# Reading the interface of a minibinder for a winged helix-turn-helix regulator

A lone tyrosine marks this site on the target, a winged helix-turn-helix transcriptional regulator. It sits on a helix between a leucine and an aspartate, where nonpolar surface meets charge.

Target sequence: MAADSRGKVDGPGLVELITQLSKAFSRRSTEELLGIRLKEFLVLSYLQDHPGTSQQELGDAMLLEPNAVVLLLNELESNGYSVRRRDAEDRRRHVVGITPAGQEAVARAEKAREAVEDEVLAHLTAEDRQTLRRILLRALEGQARTPAATSPLAAADSAPPSGRQPR

The starting binder has 81 residues and three helices: SHARSAARYQYVLILMYQELDAVRAALKKDPNNPKLLADEAKIKEKIRRLVKRAVDHMEKGGLSQEEIAATRAIGANRTAN

Folding the sequences together gives this model.
Amino acid sequence: MAADSRGKVDGPGLVELITQLSKAFSRRSTEELLGIRLKEFLVLSYLQDHPGTSQQELGDAMLLEPNAVVLLLNELESNGYSVRRRDAEDRRRHVVGITPAGQEAVARAEKAREAVEDEVLAHLTAEDRQTLRRILLRALEGQARTPAATSPLAAADSAPPSGRQPR
Amino acid sequence: SHARSAARYQYVLILMYQELDAVRAALKKDPNNPKLLADEAKIKEKIRRLVKRAVDHMEKGGLSQEEIAATRAIGANRTAN
């Protein structure tokens, strides 16, 4: 009946807290976060880094179905963010390029991402955010190492004090 | 650059995690729907491929082993079930 009250049953555990924080970020939808749809941001960012790419290469790189690529490119062109032209040597191949307006949309979306993080984490200092990131990475690293080869005590003792947080 | 490519694949992974959550929510309402089961399997495969691409770029861009391990772990965790 009376569970150990050292945080086990008296309030939300870390699972619930992390779930609620993840939902807070997700509630600020990807479109709201970036000022353009997330898929559009990702396509434009790829085009910025890969001038001269074809429509097929874009689809393969982004793991998008061919009809999804067509729909996204149609929307990007209608907004003035990208252009398509036929390949001079293969009329069925289209080369896709980002426009200056598309480059500006990518830049605004990157800045908006920072603003949403500032909003959701408004009550944390920069030091708090760095600590949170470090703790989450350590927790996820431990899970990836799977404790099947080591005991829980050995895993706790092997916490790395050295050079894990340059970021 | 490799760092920008890795970041882009991490954003694509966010999309896939959202799609997986949506398909899994639909499966809770209709657990034996063959279309939803196929969609879930397809999304899991895409996640596995995207994790590999993100990690490949992280390694080439010199990102920390902690970030690489976390990226692998998150992908495995989200596709577990």

All structures and binding effects here come from computation rather than experiment. Each mutant is compared with its parent, the best design so far.

## R8G

Problem: The binder's Arg8, on helix 1, lies against target Leu42, Ser45 and Tyr46 and forms a salt bridge with Asp49. What does glycine do here?

Solution: Predicted affinity decreases. The mutant cannot be placed reliably, plausibly because glycine removes those contacts and loosens the helix.

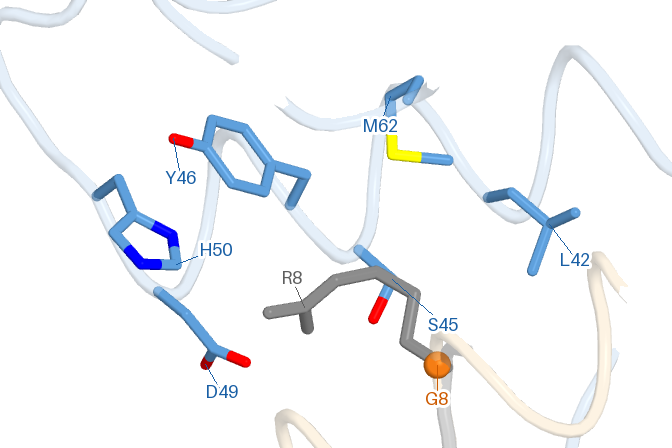
R8G overlaid on the parent's pose (old side chain gray, new residue orange), with target residues including Leu42, Tyr46 and Asp49 in blue. These views use one predicted model apiece and draw its polar contacts as dashes; only those that persist from model to model count as bonds in the text.

## R4Y and I74F

Problem: Binder Arg4 (helix 1) pairs with target Asp49 and Glu110, while binder Ile74 (helix 3) contacts target Leu140. What if both become aromatic?

Solution: The pair decreases predicted affinity and leaves the binding mode uncertain. Lost salt bridges or added bulk could be responsible.

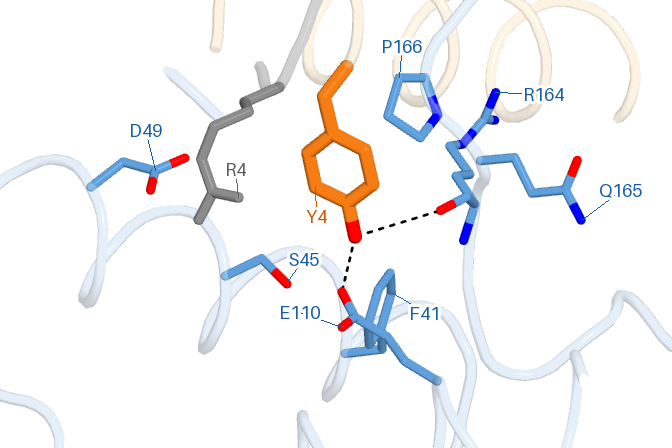
R4Y with target Phe41, Ser45, Asp49 and Glu110.

## N77R

Problem: Asn77, on binder helix 3, grazes target Gln143. How does arginine fare?

Solution: Predicted affinity decreases. No dependable pose emerges, and the faint original contact does not explain why.

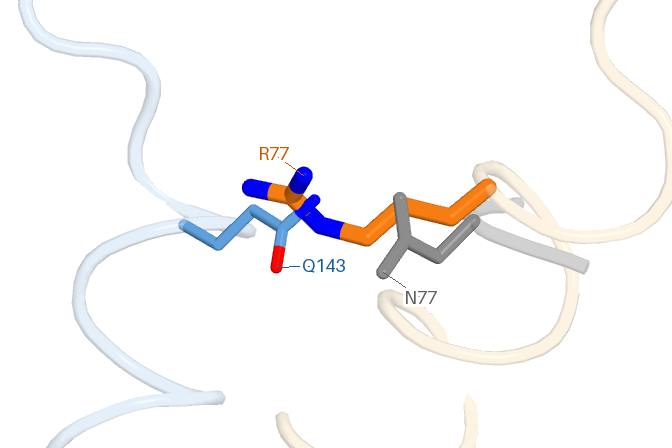
N77R overlaid on the parent's pose, beside target Gln143.

## S5D

Problem: Ser5, on binder helix 1, just reaches target His50. What follows from an aspartate?

Solution: Predicted affinity increases greatly, and this mutant becomes the parent. Asp5 hydrogen-bonds to His50 as the binder shifts. That bond may outweigh both the nearby negative charge of target Asp49 and binder Ala73's lost contact with target Ala144.

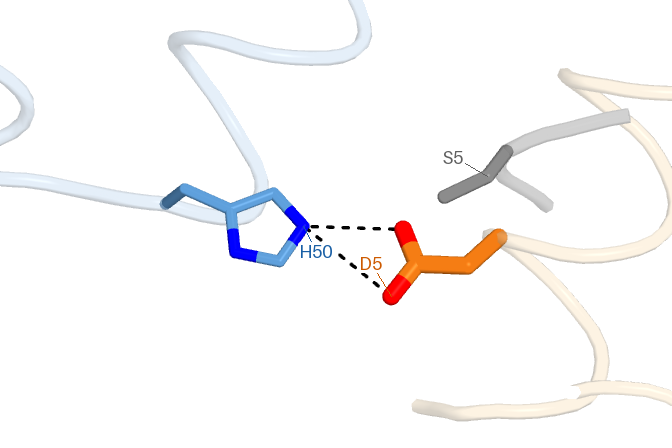
S5D beside target His50.

## E67M

Problem: Glu67, on binder helix 3, forms a salt bridge with target Arg133 and rests on Leu137. What does methionine change?

Solution: There is a large decrease in predicted affinity. Met67 finds no lasting contact, and binder Ala70 leaves Leu137 as the pose moves. The charge pair probably holds this helix in place.

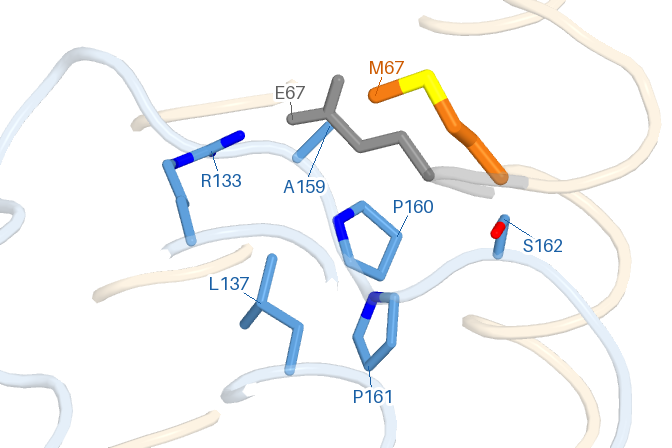
E67M with target Arg133 and Leu137.

## Y11A and L37K

Problem: Binder Tyr11 (helix 1) contacts target Leu42, while binder Leu37 (helix 2) has no regular target partner. What do alanine and lysine do, respectively?

Solution: Predicted affinity holds about level, so the parent stays. Ala11 still meets Leu42 in a shifted pose and Lys37 remains unengaged, suggesting that the ring is dispensable.

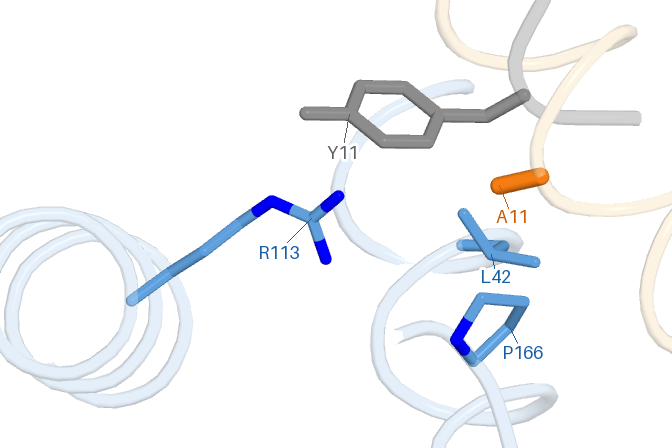
Y11A with target Leu42, Arg113 and Pro166.

## R49P and A80L

Problem: Binder Arg49 (helix 2) leans on target Leu63, while Ala80, in the binder's tail, makes no lasting contact. What happens with proline at 49 and leucine at 80?

Solution: Predicted affinity decreases sharply, with no trustworthy pose. Proline probably disrupts helix 2, although neither mutation is tested alone.

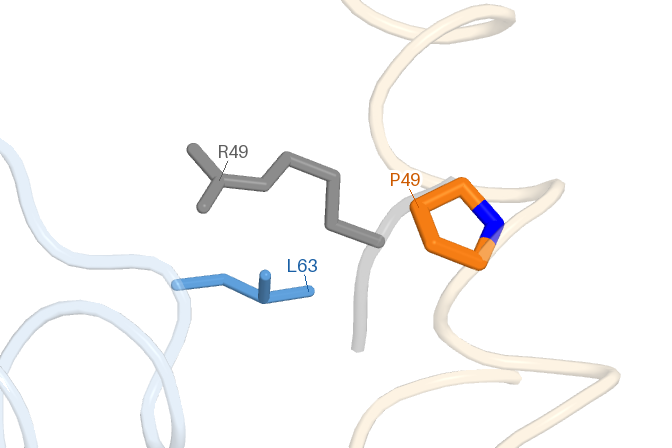
R49P beside target Leu63.

## K42Y

Problem: Lys42, on binder helix 2, forms a salt bridge with target Glu65. How does tyrosine compare?

Solution: Predicted affinity is about the same, and the mutation is dropped. In a shifted pose, Tyr42 hydrogen-bonds to Glu65 and contacts target Pro166, perhaps compensating for the lost charge pair.

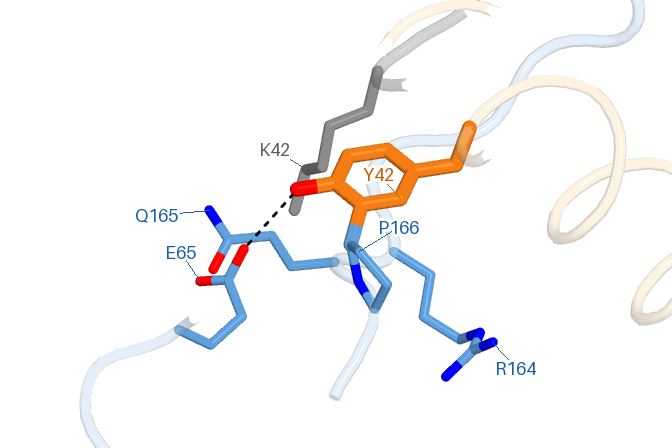
K42Y with target Glu65 and Pro166.

## R4L

Problem: In the current parent, binder Arg4 pairs with target Asp49. What is the effect of leucine?

Solution: Leucine greatly decreases predicted affinity. It only brushes Asp49, the pose moves, and binder Ala70 loses target Leu137. The missing salt bridge is the likely cause.

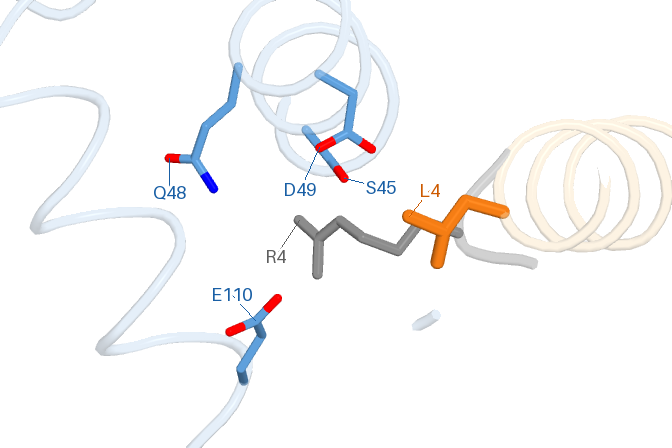
R4L with target Ser45, Gln48, Asp49 and Glu110.

## R4V and L27A

Problem: Binder Arg4, the partner of target Asp49, becomes valine. Leu27, further along helix 1 and without a steady target contact, becomes alanine. What results?

Solution: Predicted affinity decreases steeply, and the binder's placement is uncertain. L27A may contribute, but the result fits R4L: a nonpolar side chain cannot pair with a carboxylate.

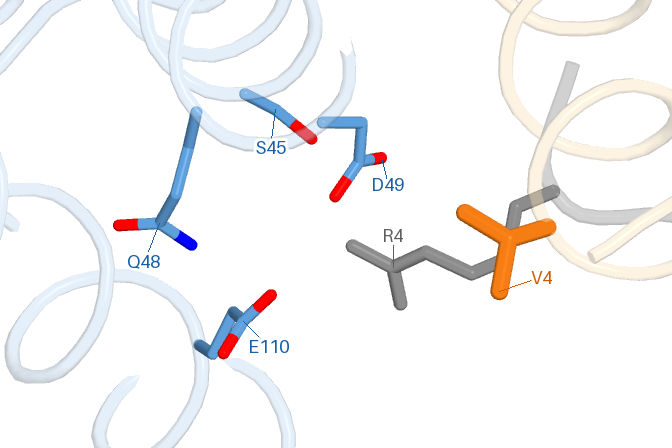
R4V with target Ser45, Gln48, Asp49 and Glu110.

## N81Y

Problem: Asn81, the binder's last residue, has no consistent target contact. Does tyrosine make a difference?

Solution: Predicted affinity hardly changes, and the parent is retained. Tyr81 skims target Ala144, probably too lightly to matter.

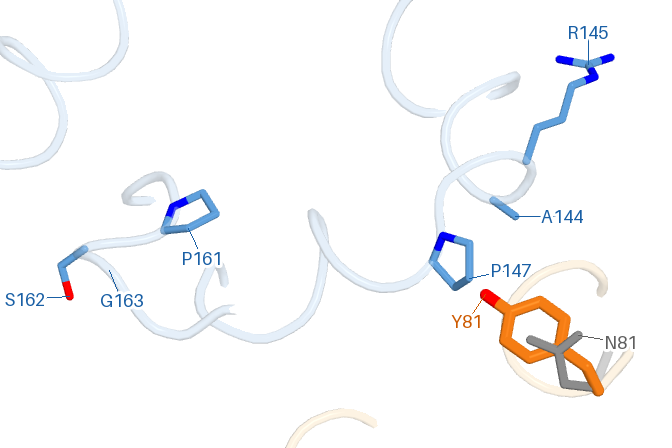
N81Y with target Ala144, Arg145 and Pro147.

## L37K

Problem: Binder Leu37 makes no lasting contact with the target. What does lysine do here on its own?

Solution: Predicted affinity is essentially unchanged, and Leu37 stays. Lys37 also finds no partner, presumably because it lies outside the interface.

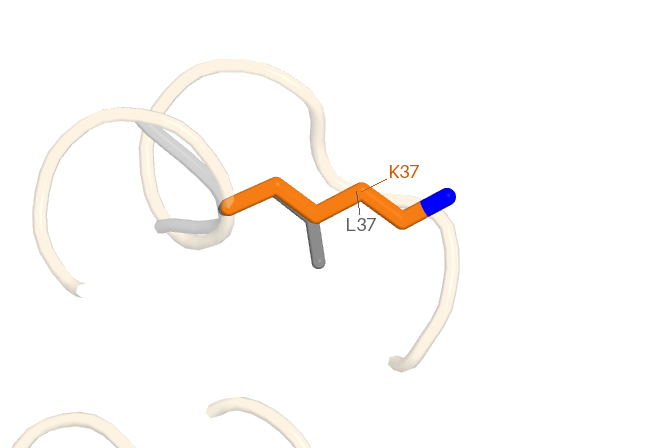
L37K, with the parent overlaid on the new pose and no target residue close enough to draw.

## R8K

Problem: Binder Arg8 now hydrogen-bonds to target Ser45, lies against Tyr46 and pairs with Asp49. What if lysine supplies the charge?

Solution: The swap decreases predicted affinity. Lys8 keeps the salt bridge and touches Ser45 and Tyr46, but lacks the hydrogen bond. Charge alone seems insufficient, and arginine's broad, flat end may fit this surface better.

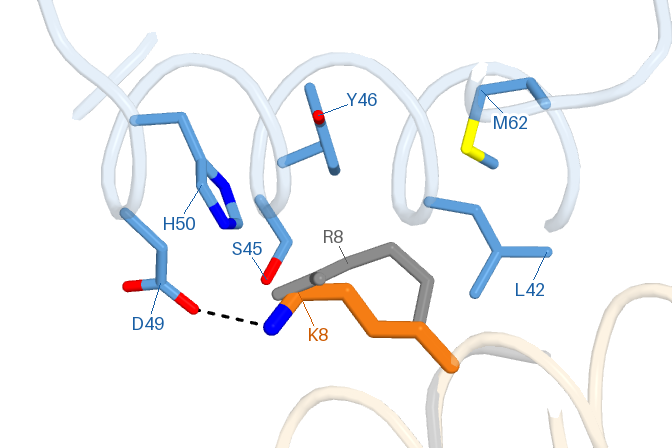
R8K with target Ser45, Tyr46 and Asp49.

## A69L

Problem: Ala69, on binder helix 3, lightly touches target Glu141. How does the larger leucine fare?

Solution: Predicted affinity stays roughly level, so alanine remains. Leu69 settles against Glu141 and binder Ala73 regains target Ala144, but the shift costs contacts with target Arg134 and Leu137. Gains and losses may cancel.

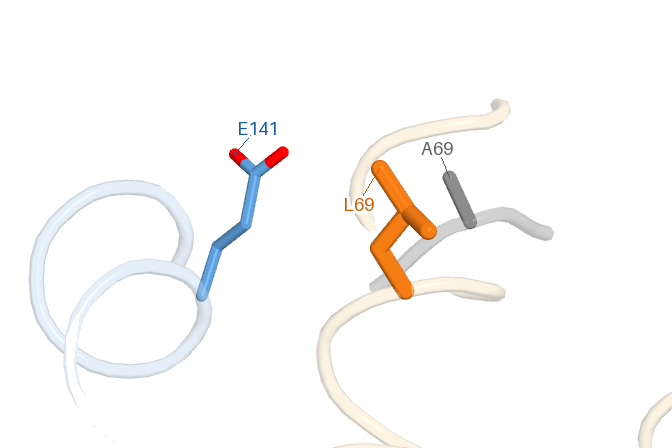
A69L beside target Glu141.

## R8F

Problem: Binder Arg8 engages target Ser45, Tyr46 and Asp49. What happens when phenylalanine takes its place?

Solution: Predicted affinity increases, making this mutant the parent. Phe8 nestles among target Leu42, Tyr46, Ala61 and Met62, and the shifted binder brings its Ala69 and Ala73 against target Glu141 and Ala144. Filling this largely nonpolar patch appears to be worth more than the salt bridge.

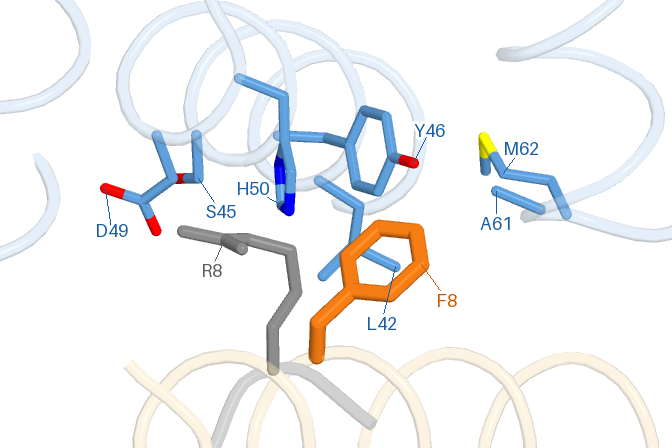
R8F with target Leu42, Tyr46, Ala61 and Met62.

## Y11G and R49I

Problem: In this parent, binder Tyr11 contacts target Leu42 and Arg113, hydrogen-bonding to the latter, and binder Arg49 rests on target Leu63. What do glycine at 11 and isoleucine at 49 do?

Solution: Together they increase predicted affinity, and both are carried forward. Gly11 scarcely reaches target Leu38 and Leu42, binder Ile14 gains contact with Leu38, and Ile49 keeps Leu63. Removing the ring may let helix 1 settle, and isoleucine may suit its nonpolar partner, but the effects cannot be separated.

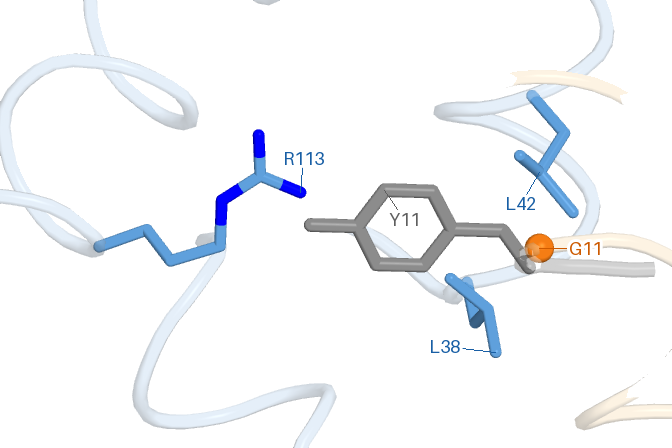
Y11G with target Leu38, Leu42 and Arg113.

## A69R

Problem: Binder Ala69 now sits against target Glu141. What comes of arginine here?

Solution: Predicted affinity shows little change, and the parent stands. Arg69 forms a salt bridge with Glu141 but approaches the target's positive Arg145, while binder Arg4 loses target Glu110 as the pose shifts. These effects plausibly offset one another.

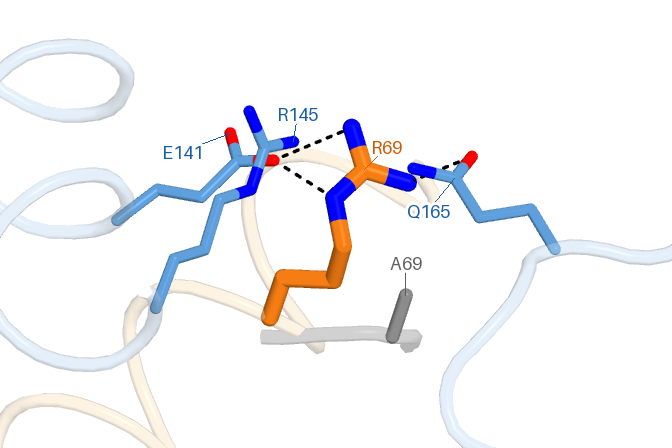
A69R with target Glu141, Arg145 and Gln165.

## The resulting design

The best design carries S5D, R8F, Y11G and R49I. Its predicted affinity is far above the starting binder's, and its interface is modelled with confidence.

Final sequence: SHARDAAFYQGVLILMYQELDAVRAALKKDPNNPKLLADEAKIKEKIRILVKRAVDHMEKGGLSQEEIAATRAIGANRTAN

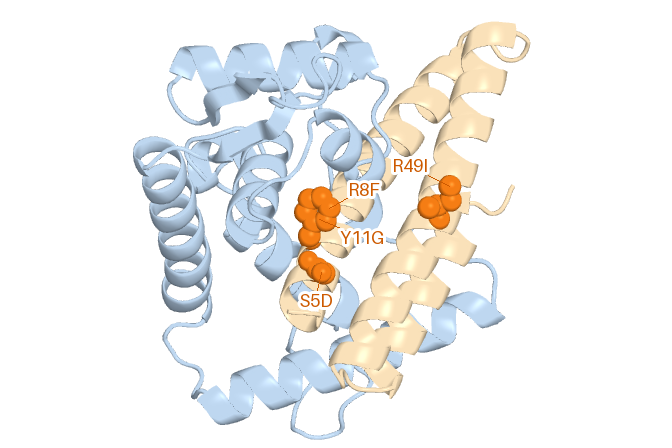
The final complex, with the target pale blue, the binder pale orange and side chains that differ from the start as orange spheres.

## What this target wants

On binder helix 1, the predictions favor arginine at 4 for target Asp49 and Glu110, aspartate at 5 for target His50, and a nonpolar aromatic ring at 8 for the patch beside target Tyr46. Binder position 11 can be small, with Ile14 and Leu15 covering target Leu38.

On helix 2, the favored design sets nonpolar Ile49 and Leu50 against target Leu63, though Ile49 is tested only alongside Gly11. On helix 3, the predictions favor glutamate at 67 for target Arg133.

They disfavor nonpolar replacements at binder positions 4 and 67, glycine or lysine at 8, arginine at 77 and, probably, proline within helix 2. The mutations tried at 37, 42, 69 and 81 make little predicted difference, even when they add a contact.